# Fitting a helical minibinder to an acylphosphatase

At the very end of this acylphosphatase from Cytophagales sits an arginine, a long, flexible side chain tipped with a positive charge. It belongs to a site made of strands and loops, where charged residues lie among methionines and a phenylalanine. Our binder is a largely helical miniprotein of 78 residues.

The target sequence: MVYAFKKQTMKKSLIIRISGQLGGTLFRQAARQRAEKLGLTGTARNQSNGELRIEVEGEEEALQTFQEWCKTGPEGTQVDHVEVMDGPLQEFDRFMEMR

The starting binder: VPPPPLSPASRRFYRALRRLFRYLRRKGGLPERELRRIYRNAVRFAIEEDDEAAAEEFVLRAVPARLNRKIRYYFDYA

Co-folded model of the target and the binder:
Amino acid sequence: MVYAFKKQTMKKSLIIRISGQLGGTLFRQAARQRAEKLGLTGTARNQSNGELRIEVEGEEEALQTFQEWCKTGPEGTQVDHVEVMDGPLQEFDRFMEMR
Amino acid sequence: VPPPPLSPASRRFYRALRRLFRYLRRKGGLPERELRRIYRNAVRFAIEEDDEAAAEEFVLRAVPARLNRKIRYYFDYA
């Protein structure tokens, strides 16, 4: 009997708030590319308070890799603070950049 | 504990959203499960997060682009 790997049935969701000098669309675009590479779904959108709000869903290991990357982001950005919280699954079918 | 009453602007947006999704269910050619998911998220963005712009953009991105003109009509006029 081969091992049954149930990785895809163990989805989690995070809400990530990022503040700093995020380069307009630079961080949001990089976050989408990173999430897609990691097989994660969700959204990234700017908030009126200047923060970037990310809702991201997927496997726990991929989520941990993604949130760790958020502490630094792409070259040309400066991250001042990252807040990470558990969130409910919203069942996004892809990762969408939103304004 | 009952939810707080919606502002006049939020009531108008929610009504437009309901009318839009009634149309999409009838004419949009999308599975009911997908429509429910999109509607749930749109309501969450607009009402729970008080971000009607995010709700509108989410619907435009989540529904096939062939319906975008109709979607914009409902948010602008209905």

Every structure and outcome here comes from computational prediction, and none has been measured in an experiment. At each step, a script makes one or more substitutions in the baseline, the best binder so far, and the variant is compared with it. The starting binder has no reliably predicted position on the target.

## Along the second and third helices

Step 1 combines R44Y in the binder's second helix with A53D and E57W in its third, and the result is a predicted loss. Neither version can be placed on the target with confidence, so there are no contacts to explain the difference.

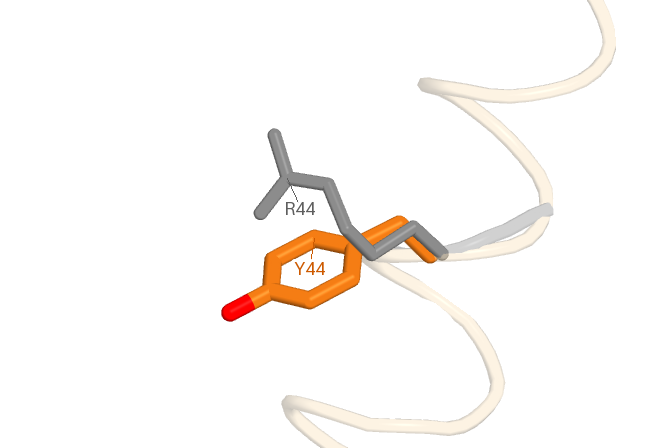
R44Y, with the old side chain gray and the new one orange; target residues are blue in close-ups, though none is near enough to appear here. In every panel, a dashed line is a polar contact in that particular model; a bond that most other predictions lack is treated as absent in the text.

Step 2 tries A54F, in the third helix, and is predicted to bind worse. A methyl side chain becomes a bulky aromatic one, but with the placement still uncertain, the cause remains open.

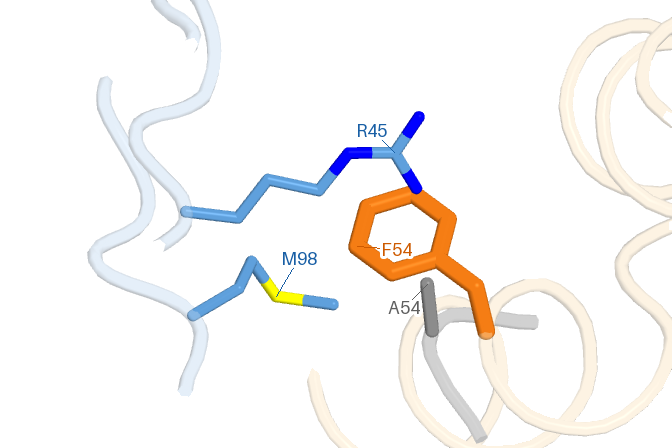
A54F, with the target's Arg45 and Met98.

In step 3, N41I, A54K and F58Y together come out behind in the prediction. The binder still has no settled position, and the loss cannot be assigned to any one substitution.

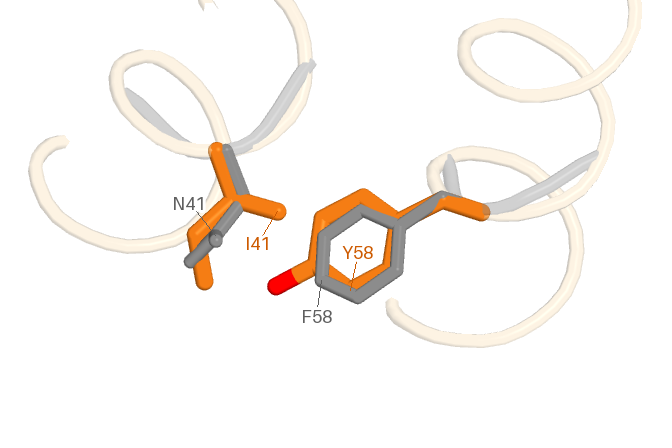
F58Y and N41I, with no target residue close enough to draw.

Step 4 makes E34R in the second helix, a predicted gain that becomes the new baseline. The binder now takes a well-defined position, with its Arg34 forming a salt bridge to the target's Asp93. The original glutamate would be expected to repel that aspartate, so reversing the charge plausibly helps the helix settle here.

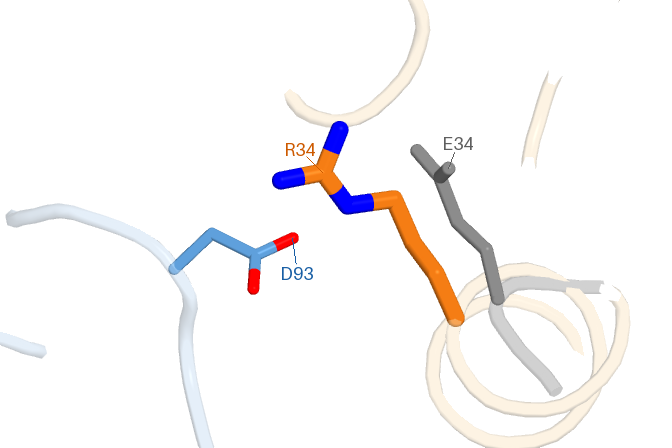
E34R, with the target's Asp93.

Step 5, A65R in the fourth helix, leaves predicted binding about the same, and the substitution is dropped. Neither alanine nor arginine makes steady contact with the target, so the added charge seems to have no partner.

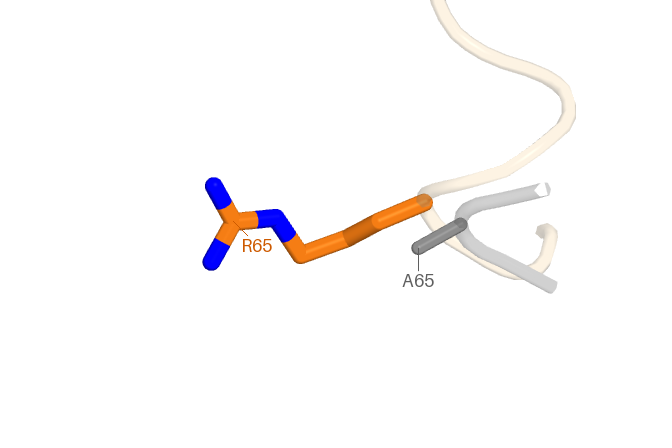
A65R, with no target residue within drawing range.

Step 6 pairs R44N with F45W, and the modelled interaction gets much weaker. In the baseline's second helix, Arg44 forms a salt bridge with target Glu55 and rests against target Gln90, though it also lies near the like charge of target Arg53. Binder Phe45 leans on target Arg45. The variant no longer docks reliably. Removing the salt bridge or enlarging the ring could each be responsible.

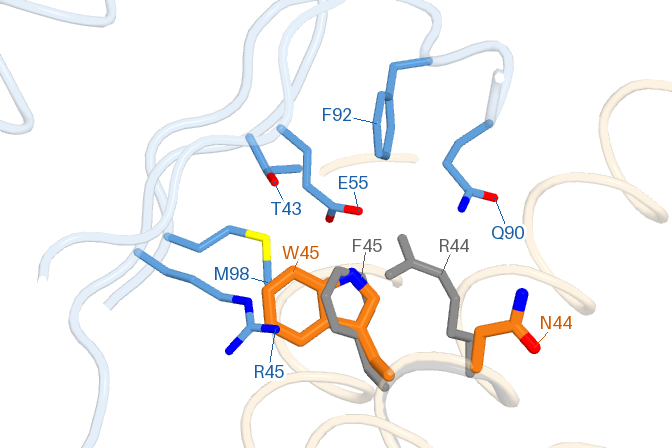
R44N and F45W, with target residues including Arg45, Glu55, Gln90 and Met98.

## The third helix and the target's tail

Step 7 introduces L60Y and makes no real difference to the prediction. In this arrangement, neither leucine nor tyrosine keeps in contact with the target. A salt bridge appears elsewhere, between binder Arg40 and target Glu91, without evident benefit. The baseline keeps its leucine.

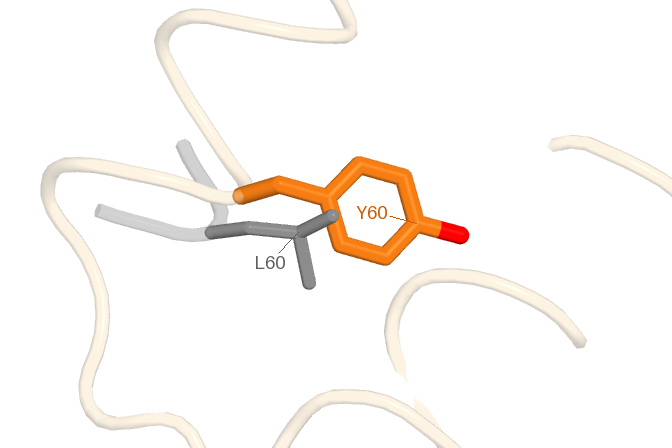
L60Y, with no target residue near enough to show.

Step 8 brings E57D and R61A to the third helix, for a large predicted gain, and both are carried forward. Before, binder Glu57 lies against target Met98 and Arg99 and hydrogen bonds to the latter's backbone. The shorter Asp57 keeps those contacts, adds a salt bridge to Arg99 and also touches target Met96.

Binder Arg61 had rested on target Met96 and Glu97, with backbone-mediated hydrogen bonds to Arg94 and Glu97. Ala61 instead nestles against target Phe92 and Met96, and its backbone bonds directly to that of target Asp93. The whole binder shifts: its Arg34 and Arg37 give up their salt bridges to Asp93, Arg34 bonds to the backbone of target Glu91, and Arg37 moves from that backbone to Gln90's. Shorter side chains may let the helix sit closer, though the credit belongs to the pair.

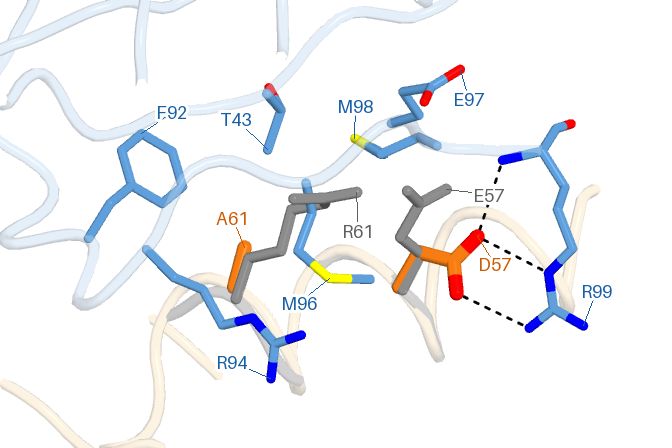
R61A and E57D, with target residues including Phe92, Met96, Met98 and Arg99.

With A54Y and N68Y, step 9 falls far behind in the prediction. The baseline's Ala54 sits against target Arg45, while its Asn68, in the fourth helix, only grazes target Arg94. With tyrosines at both positions, the binder has no dependable placement. Crowding at position 54 is a reasonable guess, but this step does not isolate it.

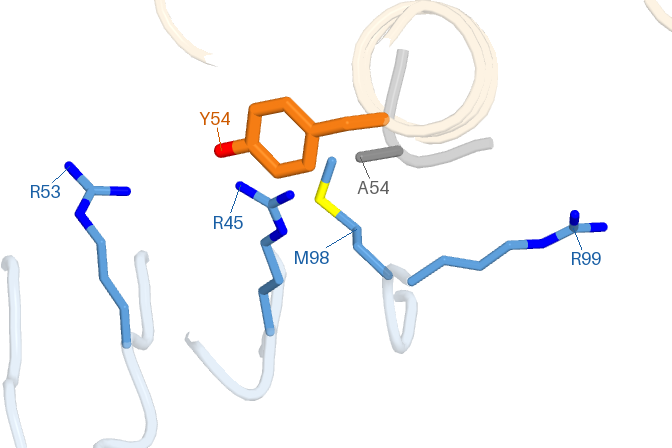
A54Y, with the target's Arg45, Arg53, Met98 and Arg99.

Step 10, D57E with F58L, is predicted to bind much worse. Binder Asp57 had engaged the target's Met96, Met98 and Arg99, and binder Phe58 had rested on target Phe92. Now the docking becomes uncertain. Both substitutions look conservative, yet a longer acid may fit the shifted helix poorly, and leucine cannot reproduce a contact between aromatic rings. Either could matter.

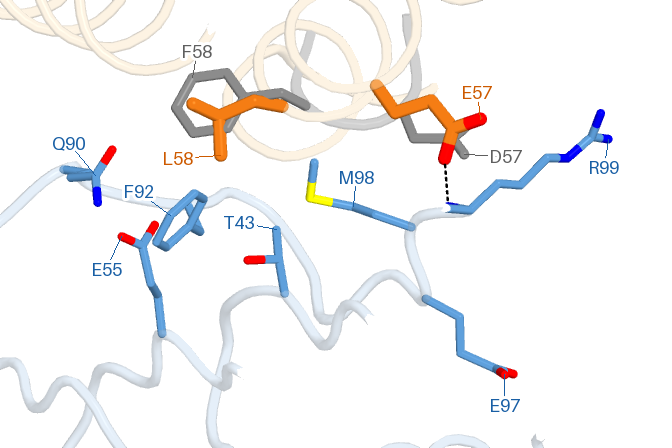
D57E and F58L, with target residues including Phe92, Met98 and Arg99.

## Charged side chains around the site

Step 11 tests R33E and A65R, and the prediction comes out about level. Binder Arg33 loses its salt bridge to target Glu91 on becoming glutamate. Binder position 65 keeps its backbone hydrogen bond to target Asp93, while the new arginine lies against target Arg94, adding contact but bringing like charges together. These effects may be small or may cancel. Neither substitution is kept.

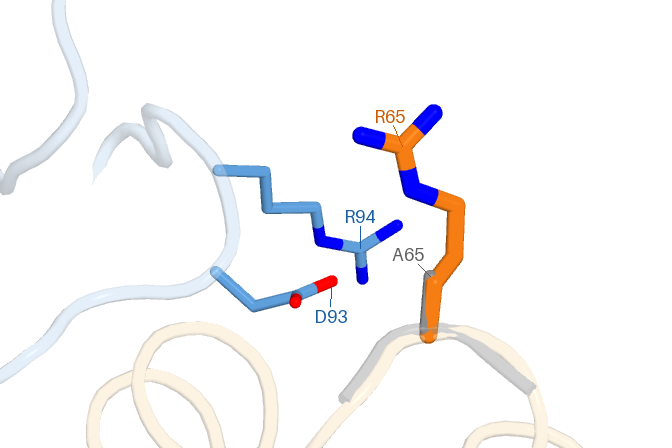
A65R, with the target's Asp93 and Arg94.

In step 12, P2N, N41R and E52P make the modelled interaction stronger, and all three join the baseline. Binder Asn41 had only brushed target Gln90, whereas the longer, positive Arg41 reaches target Glu55 to form a salt bridge. Binder Phe58 also picks up contact with target Met98. Positions 2 and 52 have no lasting target contact before or after, which makes the salt bridge the most visible explanation, though the other substitutions could act through the binder's shape.

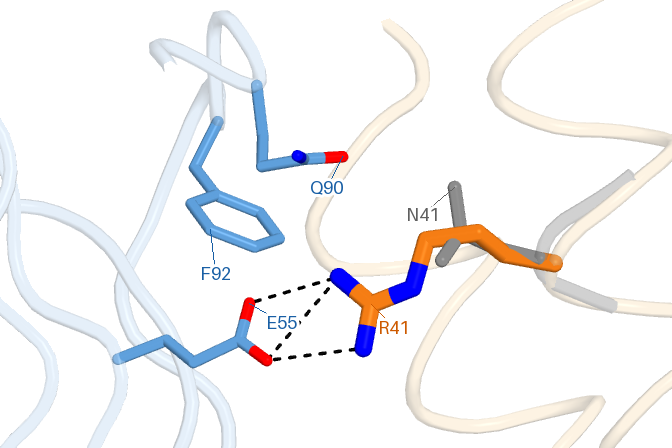
N41R, with the target's Glu55, Gln90 and Phe92.

Step 13 combines A53E with D57E and gives a large predicted loss. In the baseline, binder Ala53 and Asp57 both touch target Arg99. More acid near an arginine might sound attractive, but the variant cannot be positioned with confidence. D57E has now appeared in two heavy predicted losses, suggesting that side chain length matters as well as charge, although each time it has a companion.

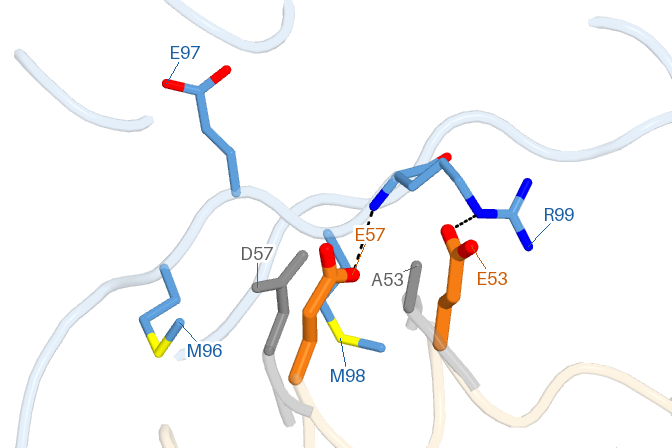
D57E and A53E, with the target's Met96, Glu97, Met98 and Arg99.

## The surface around the target's Arg45 and Met98

Step 14 makes F45I, F58I and N68W, and comes out behind in the prediction. Binder Phe45 had pressed against target Arg45 and Met98, which isoleucine hardly reaches. Binder Ile58 still touches target Phe92 and Met98, and Trp68 adds packing against target Arg94 and Met96. Elsewhere, binder Arg34 trades target Glu91 for Asp93, binder Ala65 loses its backbone bond to Asp93, and binder Val63 gains one to Arg94. The reduced contact at position 45 may contribute, but too much moves to single it out.

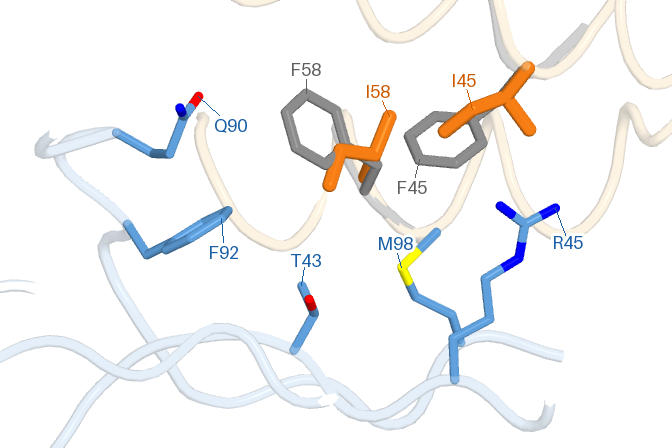
F58I and F45I, with target residues including Arg45, Phe92 and Met98.

For step 15, the substitutions are R33H and A54W, and the modelled interaction weakens sharply. By now, binder position 33 has no steady target contact with either side chain. Binder Ala54 lightly touches target Arg45, Met98 and Arg99, while tryptophan rests squarely on Arg45. Meanwhile, binder Glu49 loses its salt bridge to that arginine, and binder Ala53 loses contact with Arg99. The large ring seems to disturb its neighbours.

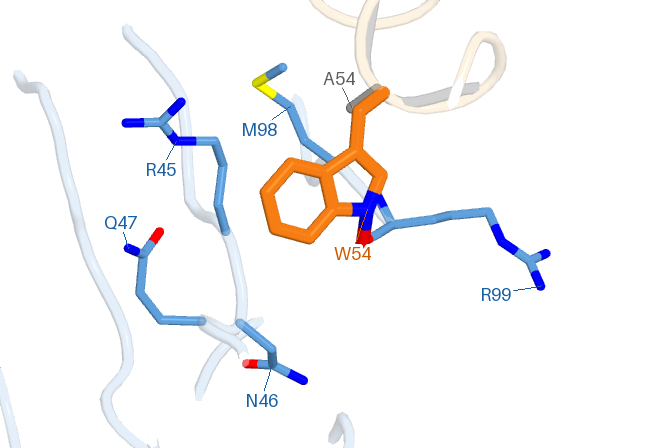
A54W, with the target's Arg45, Asn46, Gln47, Met98 and Arg99.

Step 16 takes A54W alone, and the predicted loss is again large. Tryptophan lies against target Arg45 and Met98, while binder Phe58 loses its own contact with Met98. This substitution is therefore enough to do the damage without R33H. Every larger residue tried at position 54 has been part of a predicted loss, which suggests that there is little room here. A side chain can gain contacts of its own at the expense of the wider interface.

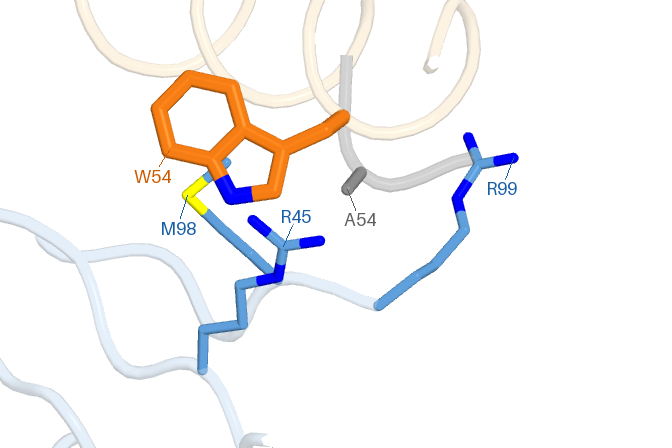
A54W, with the target's Arg45, Met98 and Arg99.

## Beside the target's Asp93 and Met96

Step 17 joins L60Y to A65G and is predicted to bind better, so both enter the baseline. Binder Tyr60 lies against target Met96, as leucine did, and binder Gly65 retains the backbone hydrogen bond to target Asp93. These unchanged contacts do not explain the gain. Unlike in step 7, position 60 now touches the target, so a broad ring against methionine might help. So might glycine's backbone freedom, and the two are not separated here.

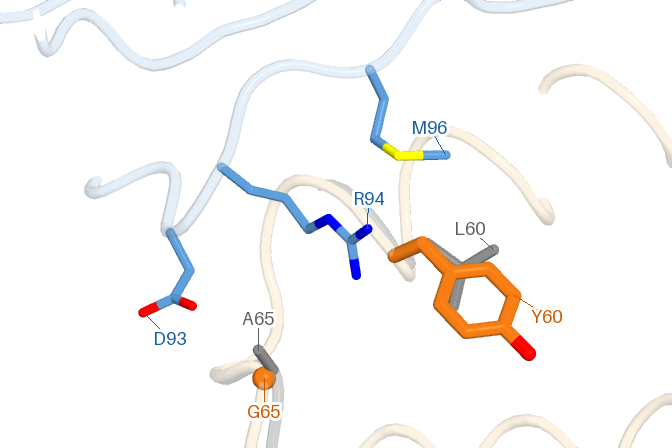
L60Y and A65G, with the target's Asp93, Arg94 and Met96.

Step 18 introduces A61H and P64Y, which land far behind in the prediction. Binder Ala61 had been tucked against target Phe92 and Met96, its backbone bonded to those of target Asp93 and Arg94. Binder Pro64, in a loop, had just skimmed Asp93. The variant has no reliable docking position. Histidine may be too large for so close an approach, or replacing proline may loosen the loop.

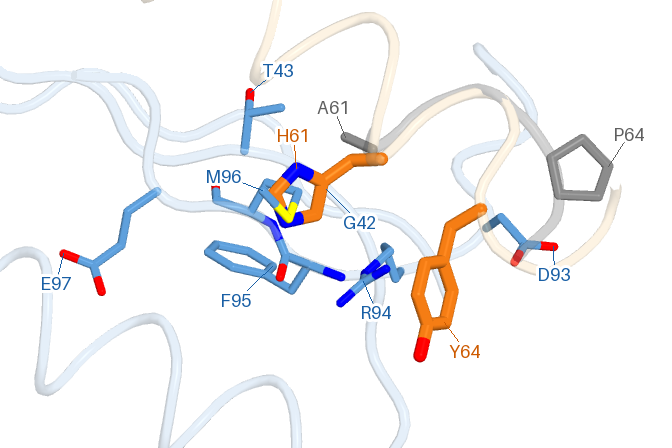
A61H and P64Y, with target residues including Asp93, Arg94, Phe95 and Met96.

## The interface as a whole

The best design is the baseline from step 17, which is predicted to bind far better than the start. It carries P2N, E34R, N41R, E52P, E57D, L60Y, R61A and A65G.

Its sequence: VNPPPLSPASRRFYRALRRLFRYLRRKGGLPERRLRRIYRRAVRFAIEEDDPAAAEDFVYAAVPGRLNRKIRYYFDYA

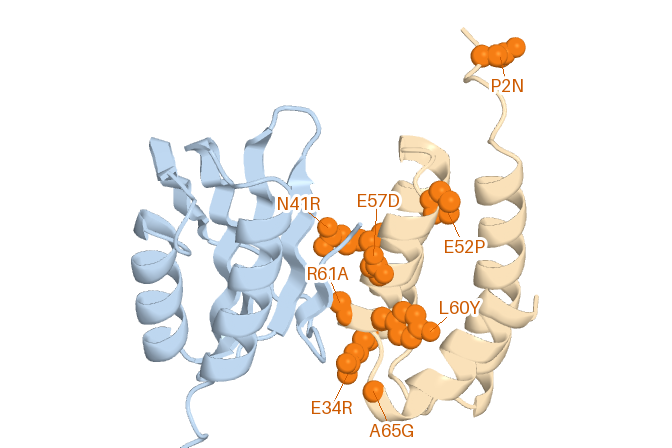
The whole final complex, with the target pale blue, the binder pale orange and the side chains that differ from the start as orange spheres.

On the binder's second helix, the predictions favor long, positive side chains facing the target's acids and exposed backbone. Binder Arg34 bonds to the backbone of target Glu91, Arg37 engages target Gln90 and Glu91, and Arg41 pairs with target Glu55. Opposite the target's Arg45 and Arg99, the charges reverse: binder Glu49 and Asp51 pair with the former, and Glu56 and Asp57 with the latter. At position 57, the shorter acid appears preferable.

Over the target's Phe92, Met96 and Met98, the favored design places aromatic rings at binder positions 45, 58 and 60. It keeps small residues where the chains seem to approach closely: alanine at 53, 54 and 61, and glycine at 65, with positions 61 and 65 making backbone hydrogen bonds to the target's loop around Asp93.

The clearest thing to avoid is bulk at binder position 54. Evidence from combined substitutions also argues against enlarging Ala53 or Ala61, lengthening Asp57, or replacing Phe45 or Phe58. Overall, the predictions favor a binder that matches the target's charges, covers its hydrophobic patch and has side chains small enough, in the tight spots, for the backbones to meet.